The starting design is a helical minibinder of 93 residues, and its target is a bacterial protein containing a LAGLIDADG homing endonuclease domain. When the two are modelled together, the binder settles into no position that can be trusted, so at first there is no interface to inspect. Every structure here is a computational prediction, and every statement about binding is drawn from those predictions rather than from measurement.

Target sequence: MHKLSIAQRAYIAGFLDGDGSIYVRLKPNKTYHYFYQVAPNIVFFQSKKERRVLEYLQRITGAGYLRDRKDNIVEYTIGDVESIKSLIKATLPYLYLKKRQAKLMLKILRKKQSIKTAAQFIELAFLIDQFGQLNYSKRRVNIGTSVGRALKAEGKLTP

Starting binder sequence: PSLKEKFKEELRRLLKEVWEEVEKEIKEGKMSEEKFKKVLVEIQETYEKMLKKFGKKVGVSVPSLKKDEEITSEFDRLLFELFEKYRELKRQQ

In silico complex, binder last:
């Protein structure tokens, strides 16, 4: 993770609050010791026409990758644990809408390092499930039921 | 079947019986996340007791049994199957 100026940290935090997502995917994979891959993500979304702003984010952070979707959306994804930790710590003071999700991510990453039993892993899975409540419940209260269902169906806020 | 295979069958029976009770309670609206976490604690405690009993029978310490991948992966698999079934059924409510 490149060293970010205060202005850059505030910009990224605003972008993340508006057009980003913080979540962890629990991906079934029997090759993993506990039968799931814990896949942390910070994702920024933008139309393909505005791809350059995501390229800028990638340049100043020095992390992650871009992916073009078929529906003319580009995703800038940071999935590396150390990069995620660094970016969250740098932006946390400036987050408003996703501060709780950012803190939950840090908690999950800490607990992941100390897991020694299947029961401890399942406790982690319960923490991961909280992203659904944080991302959808907050949106429903602010936007109403029908809009909340549309956002959940699109999957843009959480997997 | 070997003593180890019989032990694994006992684990399978335990988790099957637990799931049947959990499933019933979910359908009756009586299973909270907090109650399910208590079920997980009880399963872990019962597993520890089963390891101790089995270890005494075969002359192996509990710490050594916890390093036995055949036994531990079977328990882990069964526990995660229980958890995944719980998540799916709660999602449907």
């Amino acid at each position: 993770m490149h060293k970010l100026s205060i202005a850059q940290r505030a910009y990224i935090a605003g972008f993340l609050d508006g057009d980003g997502s913080i979540y962890v995917r629990l991906k079934p994979n029997k090759t993993y010791h506990y039968f799931y891959q814990v896949a942390p993500n910070i994702v920024f979304f933008q139309s393909k026409k505005e791809r350059r702003v995501l390229e800028y984010l990638q340049r100043i952070t020095g992390a992650g990758y871009l992916r073009d979707r078929k529906d003319n959306i580009v995703e800038y994804t940071i999935g590396d644990v150390e990069s995620i930790k660094s970016l969250i710590k740098a932006t946390l003071p400036y987050l408003y809408l996703k501060k709780r999700q950012a803190k939950l991510m840090l908690k999950i990453l800490r607990k992941k390092q100390s897991i020694k039993t299947a029961a401890q892993f399942i406790e982690l899975a319960f923490l991961i499930d909280q992203f659904g409540q944080l991302n959808y419940s907050k949106r429903r209260v602010n936007i109403g039921t029908s809009v909340g269902r549309a956002l959940k169906a699109e999957g843009k806020l959480t997997p | 079947p070997s003593l180890k295979e019989k032990f694994k069958e006992e684990l399978r029976r335990l988790l099957k019986e637990v799931w049947e009770e959990v499933e019933k309670e979910i359908k009756e609206g009586k299973m909270s996340e907090e109650k399910f976490k208590k079920v997980l604690v009880e399963i872990q405690e019962t597993y520890e007791k089963m390891l101790k009993k089995f270890g005494k029978k075969v002359g192996v310490s509990v710490p050594s049994l916890k390093k036995d991948e055949e036994i531990t992966s079977e328990f882990d698999r069964l526990l995660f199957e229980l958890f995944e079934k719980y998540r799916e059924l709660k999602r449907q409510q």

Each variant makes one substitution in the binder and is compared with the reference, meaning the best design so far. The starting design is the first reference.

D76A, in the binder's fourth helix, is predicted to leave binding about the same. Alanine removes a negative charge and shortens the side chain, but neither version is placed reliably on the target, so no contacts can explain the result. The reference keeps D76.

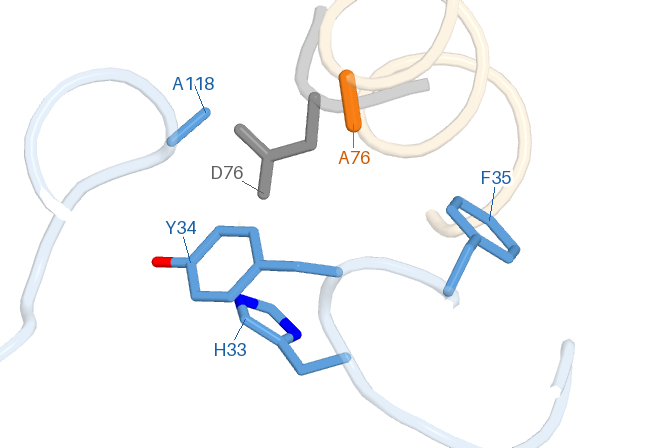
D76A is shown with the old side chain in gray, the new one in orange, and target residues H33, Y34, F35 and A118 in blue. The close-ups each come from a single predicted structure, whose polar contacts are dashed; the text counts only contacts that most of the models share.

R87K, further along helix 4, is predicted to improve binding. The binder now takes a defined position, in which K87 forms a salt bridge, a pairing of opposite charges, with target D129. Arginine is positive too, so charge alone cannot be the reason; lysine's slimmer tip may be easier to fit here. This variant becomes the reference.

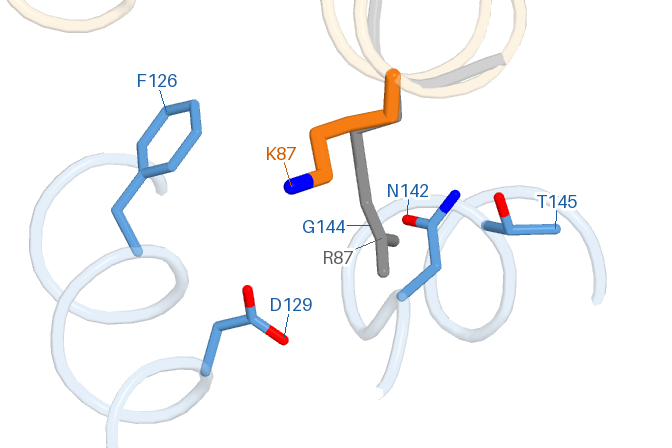
R87K is shown near target F126, D129 and T145, with the old binder laid onto the new pose.

K37M, in helix 2, makes little difference to predicted binding. K37 lies against target F126, and methionine keeps that contact while also reaching target E123. The stem of a lysine is a hydrocarbon chain, which probably covers the aromatic ring about as well as methionine does. K37 stays.

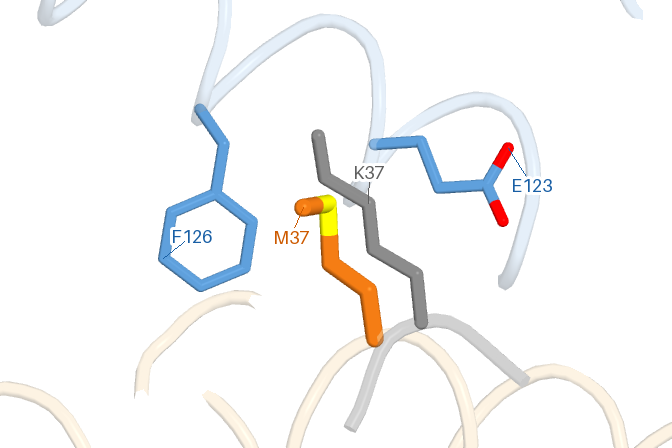
K37M is shown beside target E123 and F126.

F80I, in helix 4, is predicted to improve binding greatly. F80 rests on target F121 and I122; isoleucine keeps both and adds F35, from a target loop. The binder also shifts, bringing its D76 against target Y34 and its R77 against target F35. A plausible reading is that the large, rigid ring holds helix 4 away from the loop, while a compact hydrophobic side chain lets it settle. The reference is now R87K+F80I.

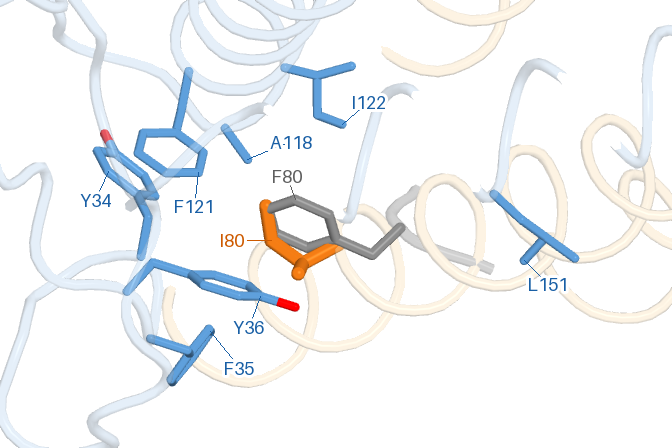
F80I is shown among target Y34, F35, F121 and I122.

With D76W, the prediction is a severe impairment of binding. D76 sits against target Y34 and A118, where the loop meets a target helix, whereas the tryptophan variant cannot be placed with any certainty. The junction probably has no room for so large a ring system, and the substitution is dropped.

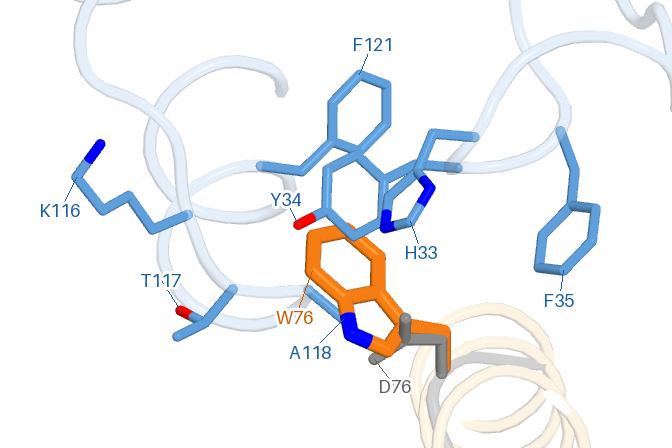
D76W is laid onto the earlier design's pose, near target H33, Y34, F35 and A118.

I80M is predicted to impair binding. Methionine retains isoleucine's contacts with target F35, F121 and I122 and even adds Y36, with a shift in the binder's position. Touching more residues need not mean fitting better: a long, flexible chain may seat the helix less snugly than a short, branched one. I80 is retained.

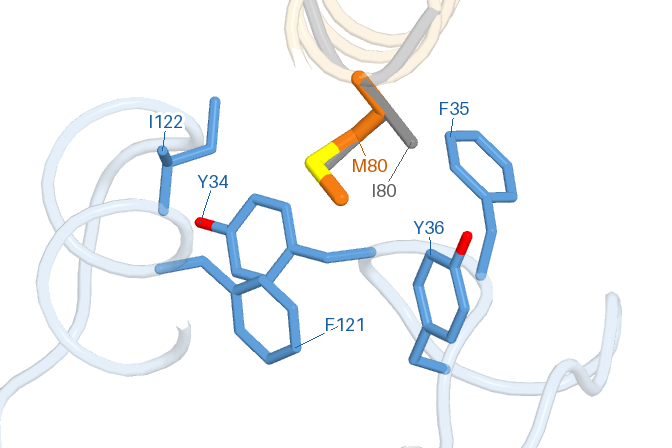
I80M is shown with target F35, Y36, F121 and I122, the old binder overlaid on the new pose.

D76L is predicted to impair binding sharply. Leucine still meets target Y34 but loses A118, and the binder moves. Its Q44 gains contact with target A119 and hydrogen bonds to the backbone of A118 and A119, but its R77 and I80 leave target F35, and its L79 leaves A119. As with tryptophan, added hydrophobic bulk seems to unseat helix 4. The reference keeps its aspartate.

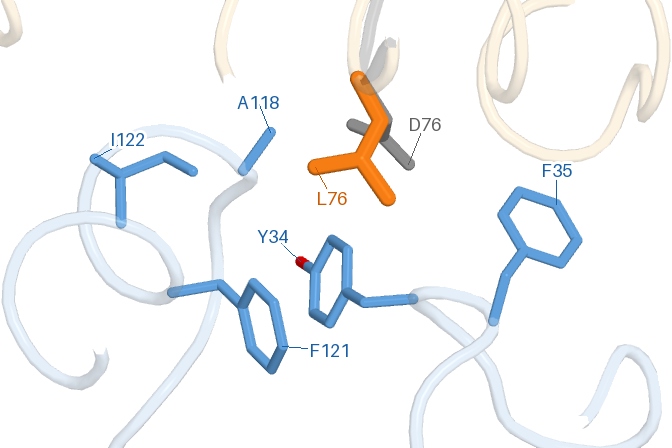
D76L is shown near target Y34, F35 and A118, with the old binder laid onto the new pose.

S73E leaves predicted binding essentially unchanged. This helix 4 position only grazes target F35, whether it holds serine or glutamate, so the extra length and charge probably stay mostly in solvent. S73 remains.

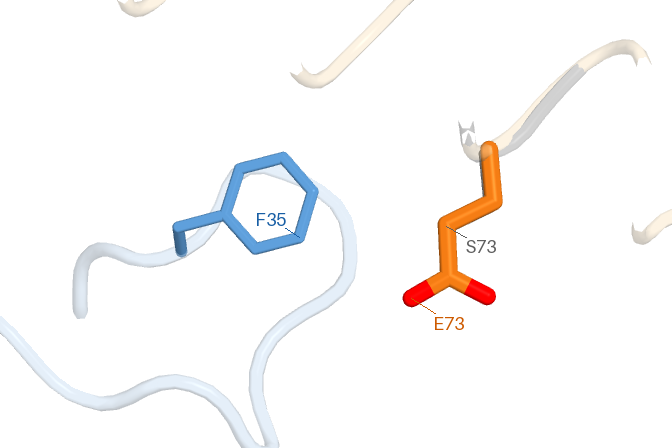
S73E is shown next to target F35.

Q44A, in helix 2, is predicted to impair binding. Q44 makes only glancing contact with target T117 and A119, and alanine has no consistent contact at all. So light a touch explains the loss only in part, though it suggests that glutamine's reach and polar tip are useful here. Q44 is kept.

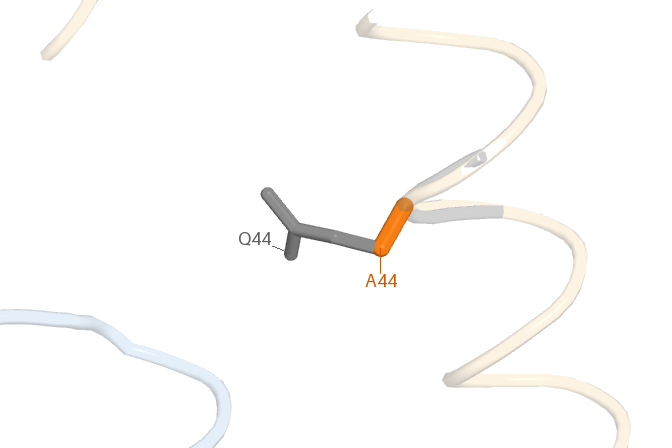
Q44A is shown with the old binder laid onto the new pose and no target residue close enough to draw.

For Y86H, in helix 4, the prediction is impaired binding. Both side chains lean on target F126, so the contacts alone do not account for the difference. Histidine's smaller, more polar ring may be a poorer partner for phenylalanine. The tyrosine stays.

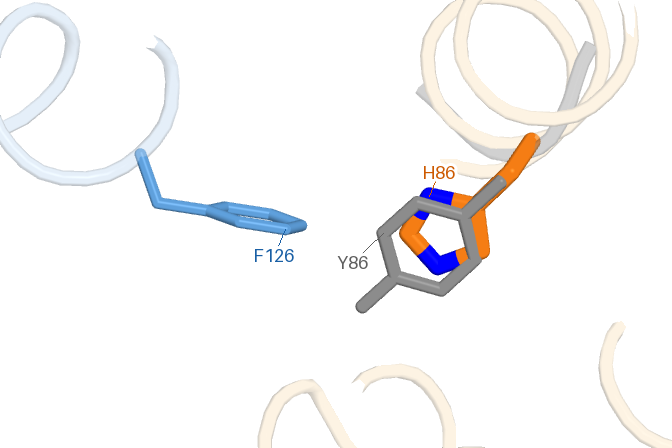
Y86H is shown against target F126.

L79F is predicted to impair binding severely. L79, in helix 4, nestles against A118, A119 and I122 on the target helix, and with phenylalanine the binder no longer has a dependable position. Small alanines allow helices to approach closely, and a rigid ring probably obstructs that approach. L79 is retained.

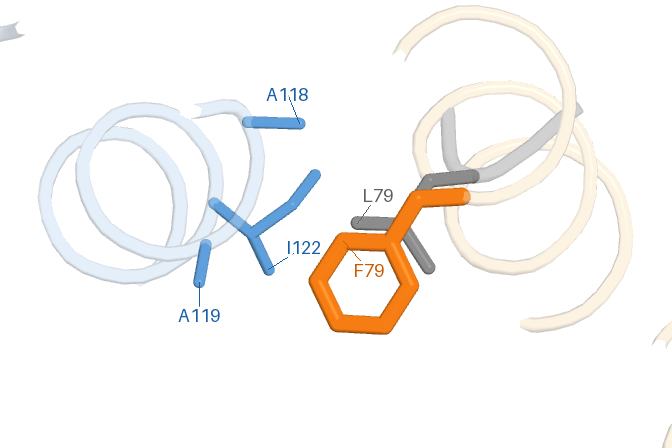
L79F is shown with target A118, A119 and I122.

L79W also brings a large predicted impairment. Leucine's contacts with target A118, A119 and I122 again give way to an uncertain placement. Both aromatic replacements are hydrophobic, which suggests that size and shape are the limiting factors at this site. The reference is unchanged.

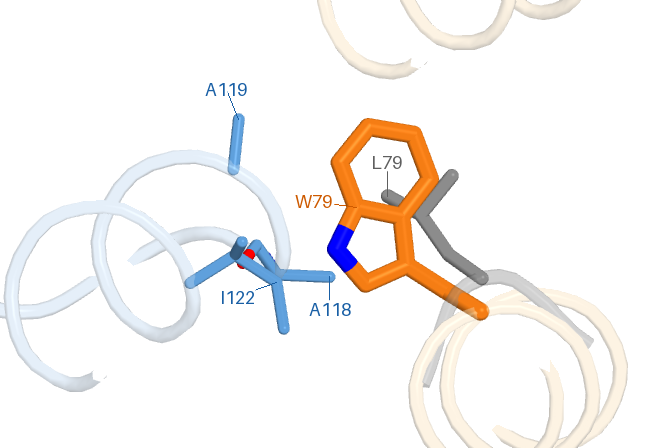
L79W is shown facing target A118, A119 and I122.

E33Y, in helix 2, is predicted to impair binding greatly. Tyrosine touches target F126, as glutamate does, but the binder's K37, one helical turn away, loses its own contact with that ring. Pairing aromatic rings is often favorable, yet here the added ring may crowd a partner that is already well covered. E33 stays.

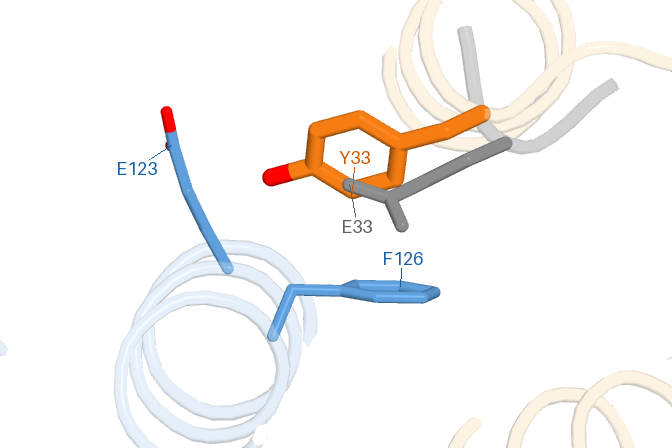
E33Y is shown near target E123 and F126.

L40A, also in helix 2, is predicted to improve binding greatly. Leucine presses on target I122, whereas alanine merely brushes A119 and I122. The gain appears a turn away, where the binder's Q44 now lies against target A119 and hydrogen-bonds to the backbone of A118 and A119. These residues begin a helix, where backbone NH groups lack their usual partners. Removing leucine's bulk probably lets helix 2 come close enough for glutamine to supply one. The reference becomes R87K+F80I+L40A.

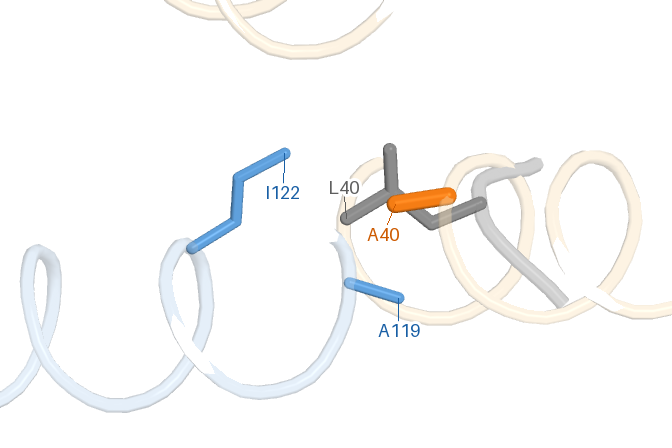
L40A is shown beside target A119 and I122.

K87T has no appreciable effect on predicted binding. The salt bridge to target D129 disappears, and threonine meets target T145 and V147 instead. Elsewhere, binder I80, F83 and E84 pick up target A118, V147 and L151, respectively. These contacts may offset the lost charge pair, which therefore looks dispensable. The reference keeps K87.

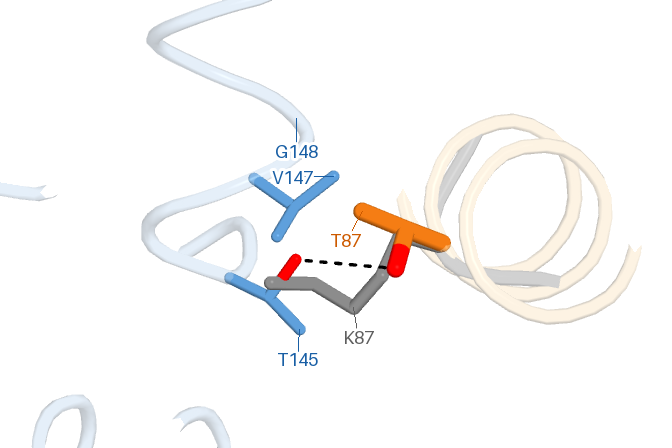
K87T is shown near target T145, V147 and G148, with the old binder laid onto the new pose.

With V41R, in helix 2, binding is predicted to stay about level. Valine only skims target A119 and E123; arginine forms a salt bridge with E123, and binder K37 comes to touch that glutamate too. Exposed salt bridges often yield little, because both charges give up favorable contact with water, and that may apply here. V41 remains.

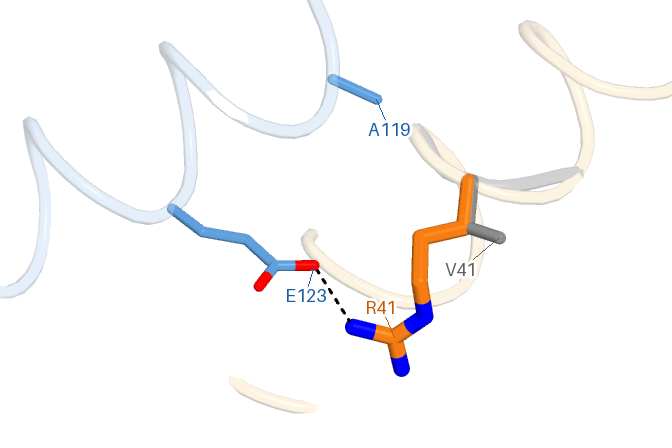
V41R is shown with target A119 and E123, the old binder overlaid on the new pose.

E33Y, now made in the reference containing A40, is predicted to impair binding, though less heavily than before. Either side chain contacts target F126, and this time no neighboring contact is lost, so the contacts leave the penalty unexplained. Displacing K37 cannot be the whole reason tyrosine fares poorly here. E33 is kept.

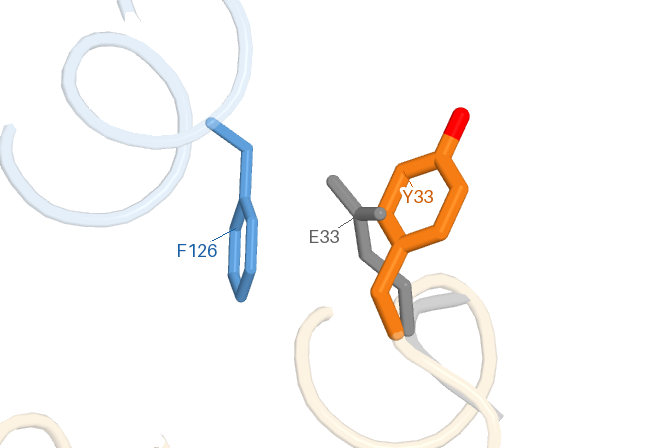
E33Y is shown beside target F126, with the old binder laid onto the new pose.

Q44Y is predicted to impair binding. Tyrosine stays against target T117 but gives up the contact with A119 and the backbone hydrogen bonds to A118 and A119. A new contact between binder I80 and target A118 does not compensate. Since both alanine and tyrosine fall short, the position seems to need glutamine's particular length and amide group. The reference stands.

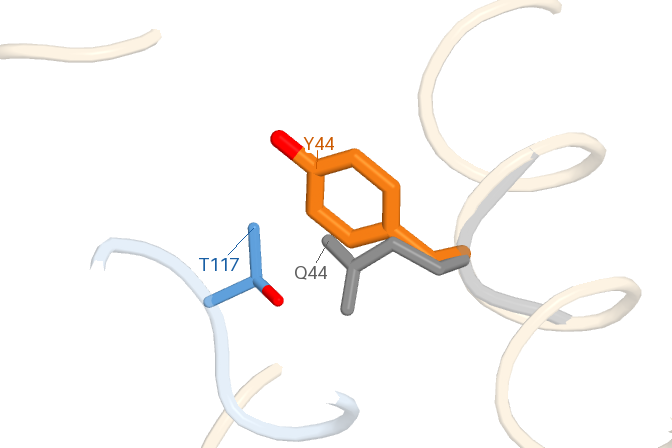
Q44Y is shown next to target T117, with the old binder laid onto the new pose.

The best design overall is L40A+F80I+R87K, which has a confidently modelled interface and is predicted to bind far better than the start.

Final binder sequence: PSLKEKFKEELRRLLKEVWEEVEKEIKEGKMSEEKFKKVAVEIQETYEKMLKKFGKKVGVSVPSLKKDEEITSEFDRLLIELFEKYKELKRQQ

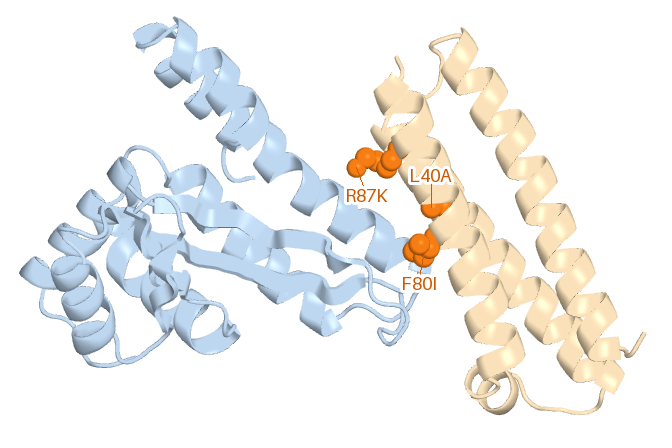
The final complex is shown with the target in pale blue, the binder in pale orange, and the side chains from L40A+F80I+R87K as orange spheres.

The predictions favor a binder that lays two helices closely over the largely hydrophobic face of the target helix running from A118 to D129, while also reaching target H33 to Y36. Helix 4 supplies the center, where medium-sized branched side chains do best: leucine at 79 against target A118, A119 and I122, and isoleucine at 80 between target F35, F121 and I122. Beside them, binder D76 fits against target Y34, F35 and A118 and hydrogen-bonds to H33. Binder F83 covers target I122, A125 and F126, binder R77 rests on target F35, and binder E84 hydrogen-bonds to target Y36, although no variant tests these positions.

On helix 2, the favored pairing is a small residue at 40 with a glutamine at 44 that bonds to the start of the target helix. Target F126 is surrounded by binder E33, F36, K37 and Y86, with glutamate preferred to tyrosine at 33 and tyrosine to histidine at 86. At 87, lysine facing target D129 is favored over arginine, and threonine serves about equally well. Added charges at the peripheral positions 41 and 73 bring no predicted gain. The main thing to avoid is excess bulk where the proteins approach closely: leucine at 40, leucine or tryptophan at 76, and aromatic rings at 79 or 80.